Target, a bacterial transcriptional regulator: MARGFTHPRIEDITLNEILHALADPVRRNVVQKLMSGEVLNCSNTCSKLSPSTVSFHYKILREAGLVYSEKKGVEVLNTLRSNDVNARFPGLLDAILNCSKNAP

Starting binder, a minibinder of 88 residues: QNYLPNREEEKILIQSLKQGDIALEEYKKTGDKEKAFRQILKLIEKLKKEIPKLPVEDYFEEFFEYYENRGYELSDEILEEFEKFLNQ

Structure prediction before any mutation:
């Protein structure tokens, strides 16, 4: 039985976990979709990945402080914590994502 | 402190989670609760052996919590609770 999601406080967001989370191209693509304003759950994040694989990626993103997850009815909605990450590491998220846009 | 799996460990974990999804989908089609339970337990045991430091319960949280609260036994009561989990 899930109790709800645990999200790190802004002061607990670490550089190591941000860099680890964004070292994976699937997770960078997810963050880019969220930054563009897409509303994502596990079913509409990536059709080629299994639900548990998508949930795994969201767990890494959530624990790093990049994503906020909340239950809305039967769905889990995910949004980007860009303001919090930018408060901790100004310019970092934009730099990584801009470099990622040109990656194969 | 969070355990951060490396690239090979993530690949192993993703493959195991994918097989867990297949096991649950097969349960939804066949109703075979014991097969699904054994498949998930094998995946968990494999992960604990291959990545001993991995807190496997964090990645199988809903499933592991379900079985841990029921003692990992295949009683009729536990199978009913597992069925409720699968039908969410």
């Amino acid at each position: 039985m899930a109790r709800g999601f645990t999200h790190p406080r802004i002061e607990d967001i670490t550089l190591n976990e941000i860099l680890h989370a964004l070292a994976d191209p699937v997770r960078r693509n997810v963050v880019q979709k969220l930054m563009s304003g897409e509303v994502l759950n596990c079913s509409n994040t990536c059709s080629k990945l299994s639900p548990s694989t998508v949930s795994f990626h969201y767990k890494i993103l959530r624990e790093a402080g990049l994503v906020y997850s909340e239950k809305k009815g039967v769905e889990v909605l995910n949004t980007l914590r860009s303001n919090d990450v930018n408060a901790r590491f100004p310019g970092l998220l934009d730099a990584i994502l801009n470099c990622s846009k040109n990656a194969p | 402190q969070n355990y951060l799996p490396n690239r090979e460990e993530e690949k192993i974990l993703i493959q195991s989670l994918k097989q867990g999804d297949i096991a649950l989908e097969e349960y939804k089609k066949t109703g075979d609760k014991e097969k699904a339970f054994r498949q998930i337990l094998k995946l968990i045991e494999k992960l604990k052996k291959e990545i001993p430091k991995l807190p496997v319960e964090d990645y199988f949280e809903e499933f592991f919590e379900y079985y841990e609260n029921r003692g990992y036994e295949l009683s009729d009561e536990i199978l009913e609770e597992f069925e409720k989990f699968l039908n969410q």

The site on the target is built mostly from helices, with a strand and several loops at its edge. Target Phe56 is its greasy centre. Around it lie charged and polar residues: Glu17, His20, Arg27 and Lys59 on helices, Lys71 and Glu75 on strands. In the starting model, the binder's N-terminal loop lies against target Glu17 and His20, where binder Asn2 hydrogen-bonds to Glu17. The binder's first helix covers Phe56 with Leu13, Ile14 and Leu17, while its Glu10 forms a salt bridge with target Arg27 and its Asp21 hydrogen-bonds to target Ser50 and Ser52. From the third helix, binder Tyr59 packs against target Phe56 and Lys59. How each swap affects binding is estimated from modelled structures, and no experiment has yet tested any of it.

### Design 1: E10D and L17M

Both swaps fall on the binder's first helix. In the template, Glu10 pairs with target Arg27, packs on target Phe56 and sits near the like-charged target Asp24. Leu17 packs on target Ser52 and Phe56. Together the swaps are predicted to be strongly harmful, and the template stays as it is. The model gives no reliable placement for this variant, so its new contacts cannot be read. One possible reason is that Asp, though still negative, is shorter than Glu and reaches Arg27 less easily; the effect of L17M is not separated.

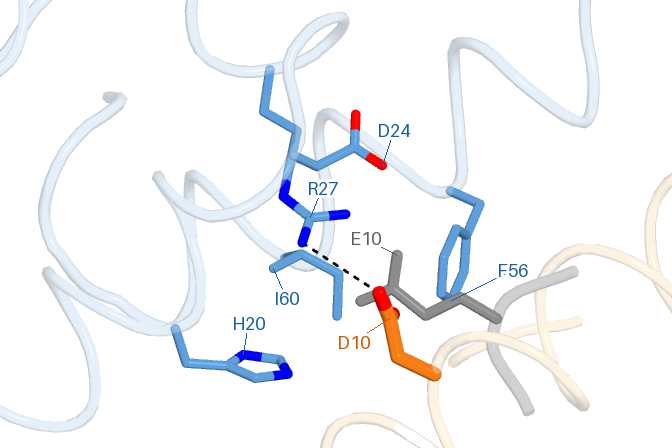
E10D in close-up, with the old side chain in gray, the new one in orange and target residues His20, Asp24, Arg27, Phe56 and Ile60 in blue. In every panel, a dashed line is a polar contact in that particular model; the description keeps to bonds found in a majority of the models.

### Design 2: Y59E

Tyr59, on the binder's third helix, packs on target Phe56 and Lys59. Replacing it with Glu ranks worse, and the template is kept. The variant's pose is uncertain. The swap removes an aromatic ring beside Phe56, which probably costs more than a negative charge near Lys59 can return.

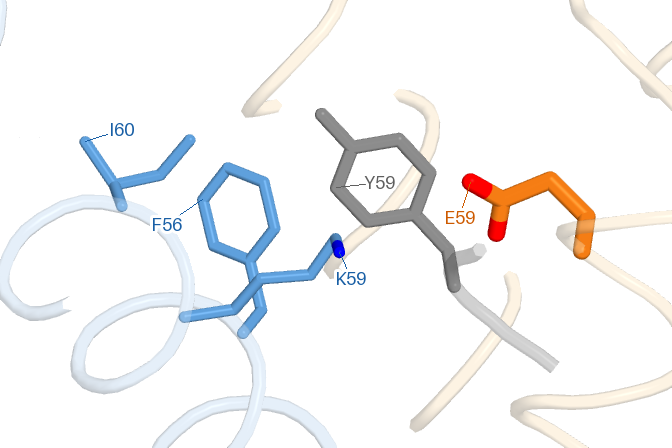
Y59E laid onto the earlier design's pose, near target Phe56, Lys59 and Ile60.

### Design 3: N2Q and R70I

Asn2, in the binder's N-terminal loop, hydrogen-bonds to target Glu17 and packs on it. Arg70, on the third helix, has no steady contact with the target. This pair is predicted to boost binding, and the design becomes the new template. Gln2 now packs on target Glu63, and Ile70 still touches nothing steadily. Elsewhere, binder Glu62 gains a salt bridge with target Lys59, though it also comes near the like-charged Glu63, and binder Asn69 hydrogen-bonds to target Lys71. These new polar contacts may account for the gain, but neither swap can be credited alone.

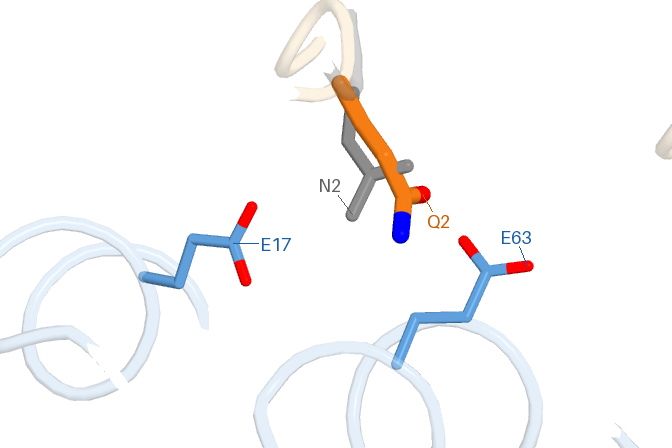
N2Q beside target Glu17 and Glu63.

### Design 4: L4M, E10A and E65Q

Leu4, in the loop, packs on target Glu17 and His20. Glu10 holds its salt bridge with target Arg27, and Glu65, on the third helix, packs on target Ala2 and forms a salt bridge with target Lys71. The three swaps together are predicted to diminish binding greatly, so the template does not change. No trustworthy pose emerges. Two of the swaps remove a negative charge that faces a positive target residue, a likely though unseparated cause.

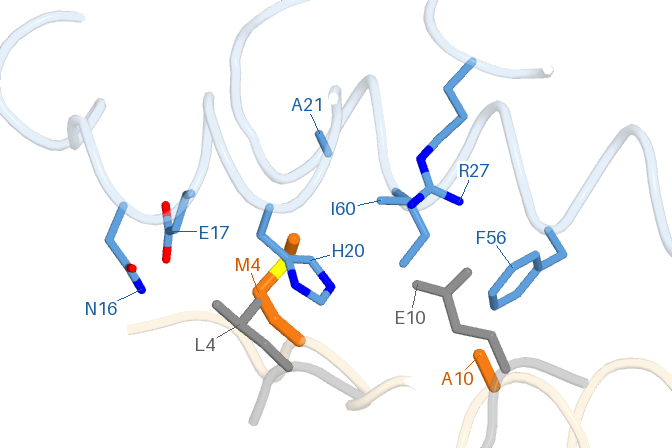
L4M and E10A near target Asn16, Glu17, His20, Ala21, Arg27, Phe56 and Ile60.

### Design 5: L13M

Leu13, on the first helix, packs on target Phe56. Met in its place is predicted to be helpful, and the swap is carried forward. Met13 still packs on Phe56, and binder Pro5 now packs on target His20. Met is also apolar, and its flexible chain may settle more easily against the ring.

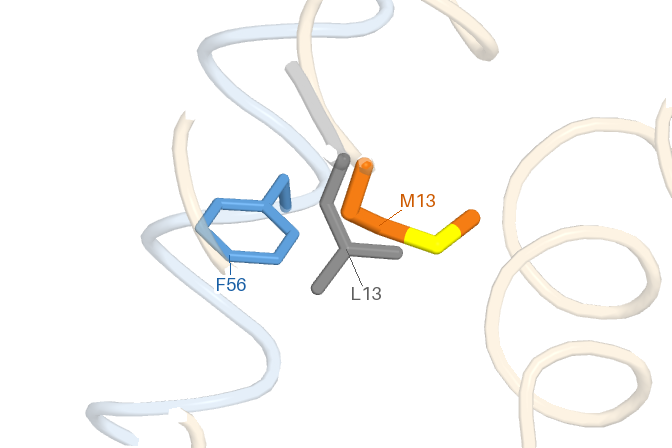
L13M against target Phe56.

### Design 6: E10A

This design tests position 10 alone. Glu10 still bridges to target Arg27 and packs on target Phe56, close to Asp24. Changing it to Ala ranks far worse, and the template stands. The modelled pose is not dependable. Ala has no charge to offer Arg27, which probably outweighs any relief from the repulsion at Asp24.

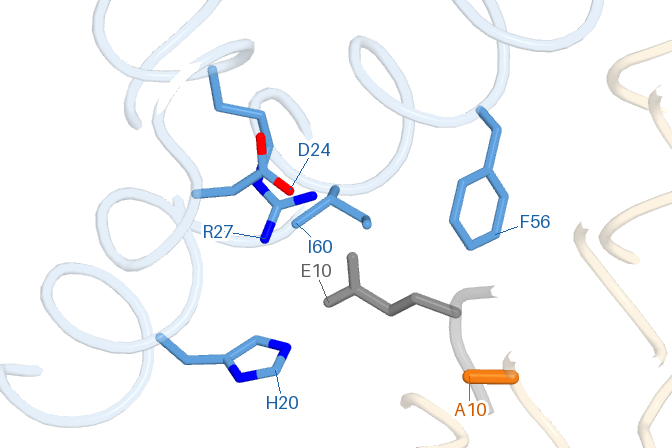
E10A near target His20, Asp24, Arg27, Phe56 and Ile60.

### Design 7: I14M, Y59M and E83D

Ile14, on the first helix, packs on target Thr53 and Phe56. Tyr59 packs on target Phe56 and Lys59, and Glu83, on the fourth helix, makes only slight contact with target Met1. The combination is predicted to be severely harmful and is dropped. Its contacts cannot be assigned with confidence. Y59M again removes the aromatic ring, a plausible contributor, but the swaps are not tested apart.

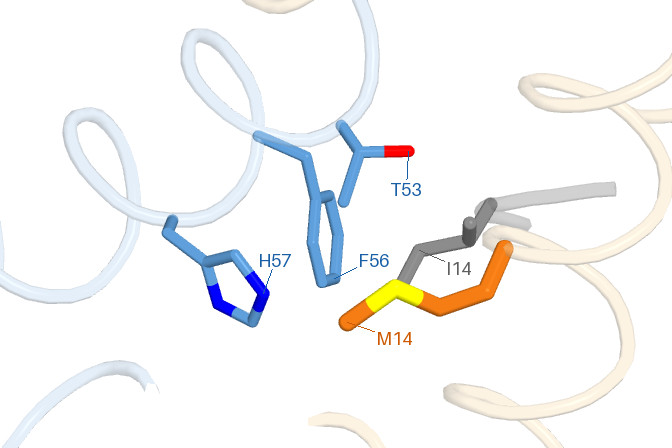
I14M near target Thr53, Phe56 and His57.

### Design 8: R7K, L17S and K18L

All three positions are on the first helix. Arg7 has no steady target contact, Leu17 packs on target Phe56, and Lys18 lightly grazes target Ser50, Ser52 and Thr53. The set ranks far worse, leaving the template in place, and again the pose is unclear. Ser is small and polar, so L17S probably leaves Phe56 less well covered.

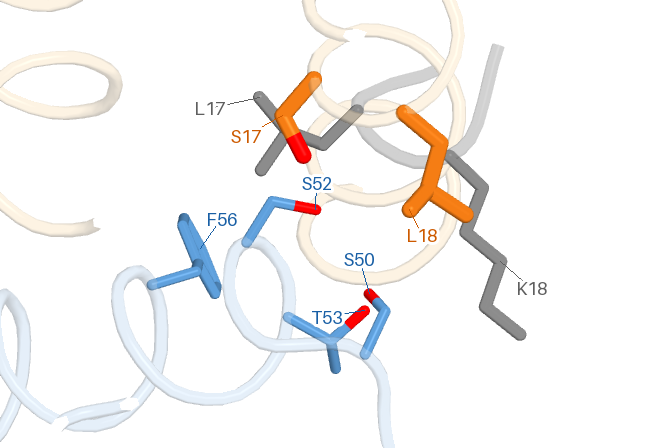
L17S and K18L near target Ser50, Ser52, Thr53 and Phe56.

### Design 9: E10S, E62A and E65Q

Glu10 keeps its bridge to target Arg27. Glu62 packs on target Lys59 and forms salt bridges with target Lys59 and Arg62, while Glu65 packs on target Ala2 and hydrogen-bonds to the backbone of target Arg3. Binding is predicted to drop sharply with these swaps, and they are not kept. The model does not settle on a pose. Three negative charges vanish from a binder surface that faces several basic residues, which is the likeliest reason.

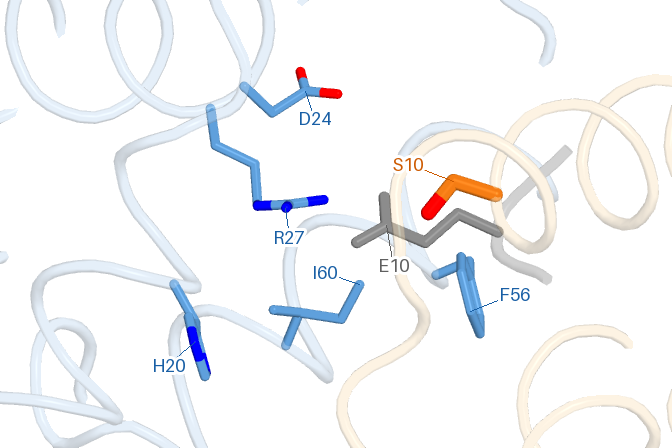
E10S near target His20, Asp24, Arg27, Phe56 and Ile60.

### Design 10: E10Y, Q19F and F63Y

Glu10 has the same contacts as before. Gln19, on the first helix, has no steady target contact, and Phe63, on the third, packs on target Ser52. This trio is predicted to be very harmful, so the template holds. Its placement is too uncertain to interpret. Tyr is large enough to reach Phe56 but cannot replace Glu's charge opposite Arg27, which may be what matters.

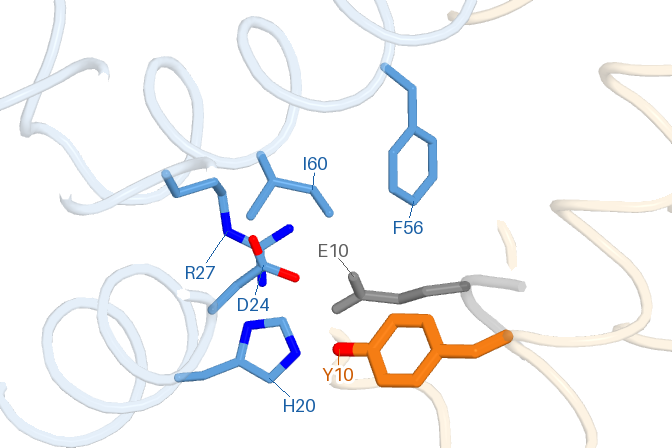
E10Y laid onto the earlier design's pose, near target His20, Asp24, Arg27, Phe56 and Ile60.

### Design 11: Q2N, F63M and N69E

In the current template, Gln2 hydrogen-bonds to target Glu17 and to the backbone of target Glu63. Phe63 packs on target Ser52, and Asn69 hydrogen-bonds to target Lys71. The three swaps rank better together and become part of the template. Asn2 now makes only light contact with Glu17 and Glu63. Met63 keeps Ser52 and adds a hydrogen bond from its own backbone to target Ser55. Glu69 packs on target Asn41, Cys42, Val74 and Glu75, and hydrogen-bonds to the backbone of Cys42, Ser43 and Val76. The longer Glu side chain probably reaches this backbone better, despite the like charge of Glu75.

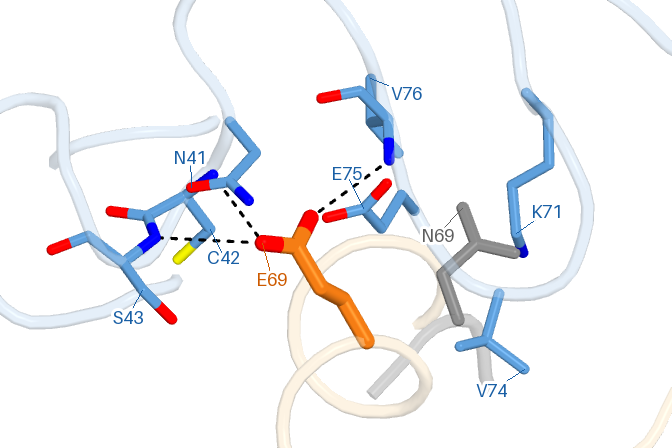
N69E near target Asn41, Cys42, Ser43, Lys71, Val74, Glu75 and Val76.

### Design 12: L4F, P5L and E69N

Leu4 packs on target Glu17, His20 and Ile60. Pro5 makes a backbone hydrogen bond to target His20 and packs on Phe56 and Ile60, while Glu69 holds its backbone network. Changing all three is predicted to be strongly harmful, and the template is retained. Phe4 and Leu5 both lose Ile60, although Phe4 gains Asn16 and Leu5 keeps its backbone bond. Asn69 is left with a hydrogen bond to Lys71, perhaps because its shorter side chain cannot sustain the network.

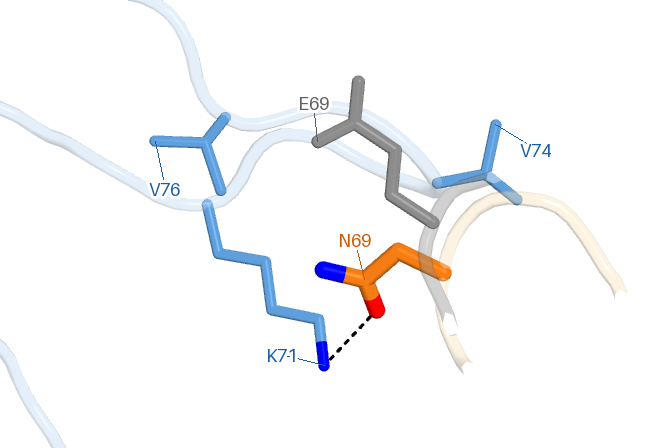
E69N near target Lys71, Val74 and Val76, with the old binder laid onto the new pose.

### Design 13: L4I and E69N

Leu4 and Glu69 start from the same contacts as in the previous design. This pair ranks worse, and neither swap is adopted. Ile4 packs on target Asn16, Glu17 and His20 but no longer on Ile60. Asn69 only grazes Lys71, Val74 and Val76. Losing Glu69's reach to the target backbone is again a likely cause, although L4I may contribute.

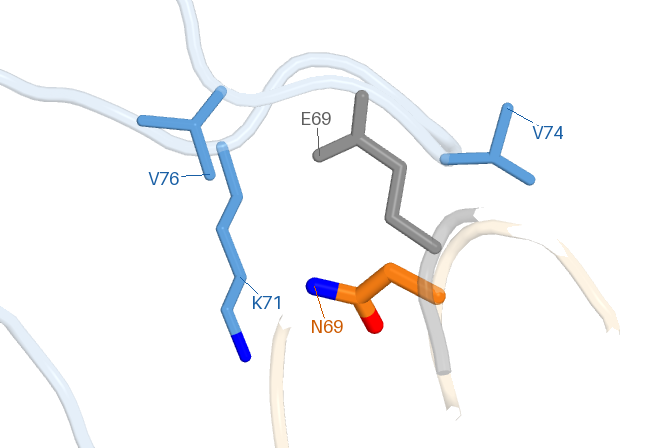
E69N, without P5L, near target Lys71, Val74 and Val76, with the old binder laid onto the new pose.

### Design 14: Y59W

Tyr59 packs on target Phe56 and Lys59. Trp, another aromatic residue, is nonetheless predicted to diminish binding, and Tyr59 stays in the template. Trp59 keeps both contacts and adds target Ile60. Pro5 loses its packing on Ile60 and Glu69 its packing on Val74, but binder Glu10 gains a hydrogen bond to His20. The contacts do not clearly explain the result; the larger ring may disturb its neighbours.

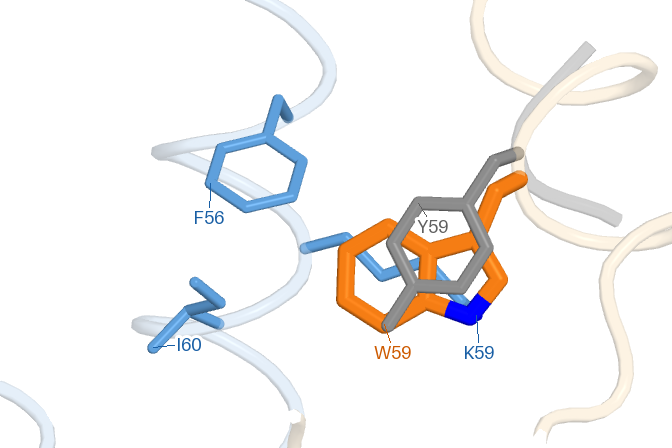
Y59W near target Phe56, Lys59 and Ile60.

### Design 15: P5L, K18M and Y66D

Pro5 bonds to target His20 through its backbone and packs on Phe56 and Ile60. Lys18 lightly touches target Ser52 and Thr53. Tyr66, on the third helix, packs on target Cys42, Val54, Ser55, Tyr58 and Val76. The combination ranks worse and is set aside. Leu5 loses Ile60, and Met18 remains a marginal contact. Asp66 keeps Cys42 and hydrogen-bonds to Ser55, but gives up the rest. A charged side chain probably suits the neighbourhood of Val54 and Val76 poorly.

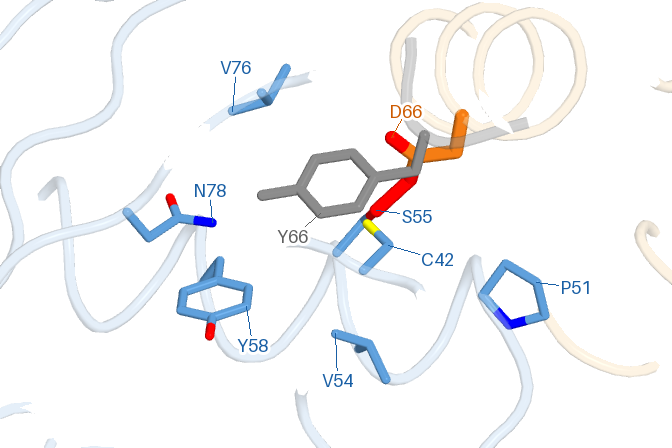
Y66D near target Cys42, Pro51, Val54, Ser55, Tyr58, Val76 and Asn78.

### Design 16: P5M, Y66A and L79F

Pro5 and Tyr66 begin with the contacts just described, and Leu79, on the fourth helix, has no steady target contact. These swaps are predicted to be helpful together, and the design becomes the template. Met5 keeps the backbone bond to His20 and the packing on Phe56. Ala66 trades Tyr's broad contacts for target Pro51, so its own contacts do not explain a gain. Phe79 now packs on target Met1, and Asn2 regains its hydrogen bonds to Glu17 and the backbone of Glu63. The added apolar contact at Met1 may help, but no single swap is isolated.

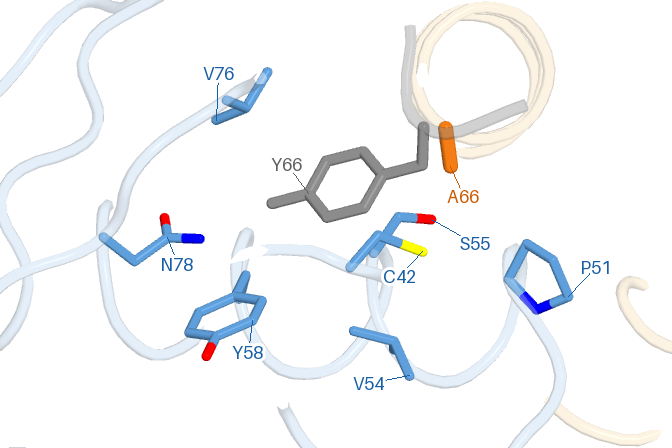
Y66A near target Cys42, Pro51, Val54, Ser55, Tyr58, Val76 and Asn78.

### Design 17: N2Y, L4N and E10D

Asn2 hydrogen-bonds to target Glu17 and the backbone of Glu63. Leu4 packs on target Glu17 and His20. Glu10 bridges to target Arg27, hydrogen-bonds to His20 and packs on Phe56. Swapping all three ranks worse, and the template is unchanged. Tyr2 retains only packing on Glu63, while Asn4 hydrogen-bonds to Glu17 and packs on His20. Asp10 loses Arg27, His20 and Phe56, keeping only its unfavourable closeness to Asp24. The shorter acid probably falls short of Arg27.

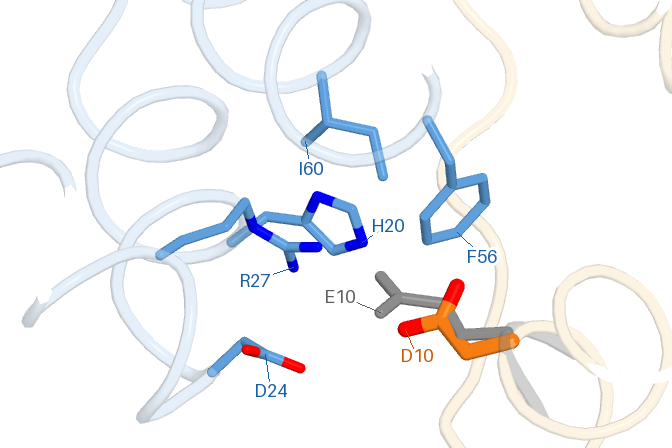
E10D near target His20, Asp24, Arg27, Phe56 and Ile60.

### The best design and what the target wants

The best design overall is the one that introduced P5M, Y66A and L79F. It also carries L13M, F63M, N69E and R70I, with Asn restored at position 2, and it ranks far better than the start: QNYLMNREEEKIMIQSLKQGDIALEEYKKTGDKEKAFRQILKLIEKLKKEIPKLPVEDYFEEMFEAYEEIGYELSDEIFEEFEKFLNQ

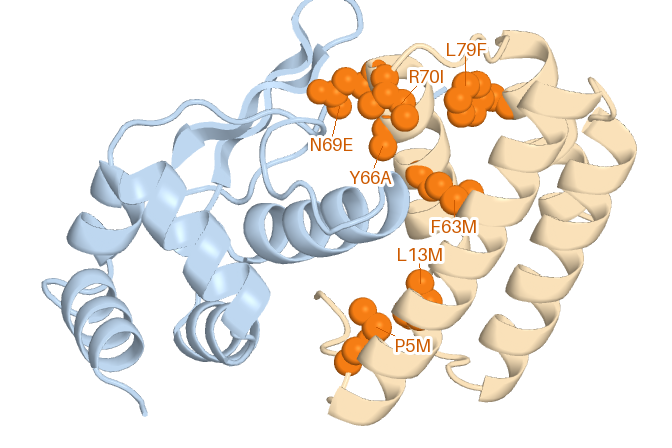
The whole final complex, with the target in pale blue, the binder in pale orange and the side chains that differ from the start as orange spheres.

The predictions favor a binder that covers target Phe56 with apolar side chains and surrounds it with well-placed charge. Binder position 10 is the clearest case: Glu serves Arg27, and Ala alone is strongly harmful. Asp, Ser and Tyr also appear only in designs that rank worse, though always beside other swaps. At position 59, Tyr is favored over both Glu and Trp, each tested alone, so neither a charge nor a larger ring is a safe substitute. Met at position 13 is the one helpful swap seen in isolation.

Other lessons are less certain because swaps came together. Glu at position 69 accompanies a gain, and returning to Asn accompanies two losses, which suggests a side chain long enough to reach the target backbone around Cys42 and Val76. Leu at positions 4 and 17 is best left alone, since every design that changes either ranks worse. Position 2 appears in better designs as both Asn and Gln, so a modest polar residue seems suitable. Met at position 5, Ala at 66 and Phe at 79 are supported only as a group. What to avoid, on this evidence, is removing the acids that face Arg27, Lys59 and Lys71, or placing a charge against the apolar parts of the site.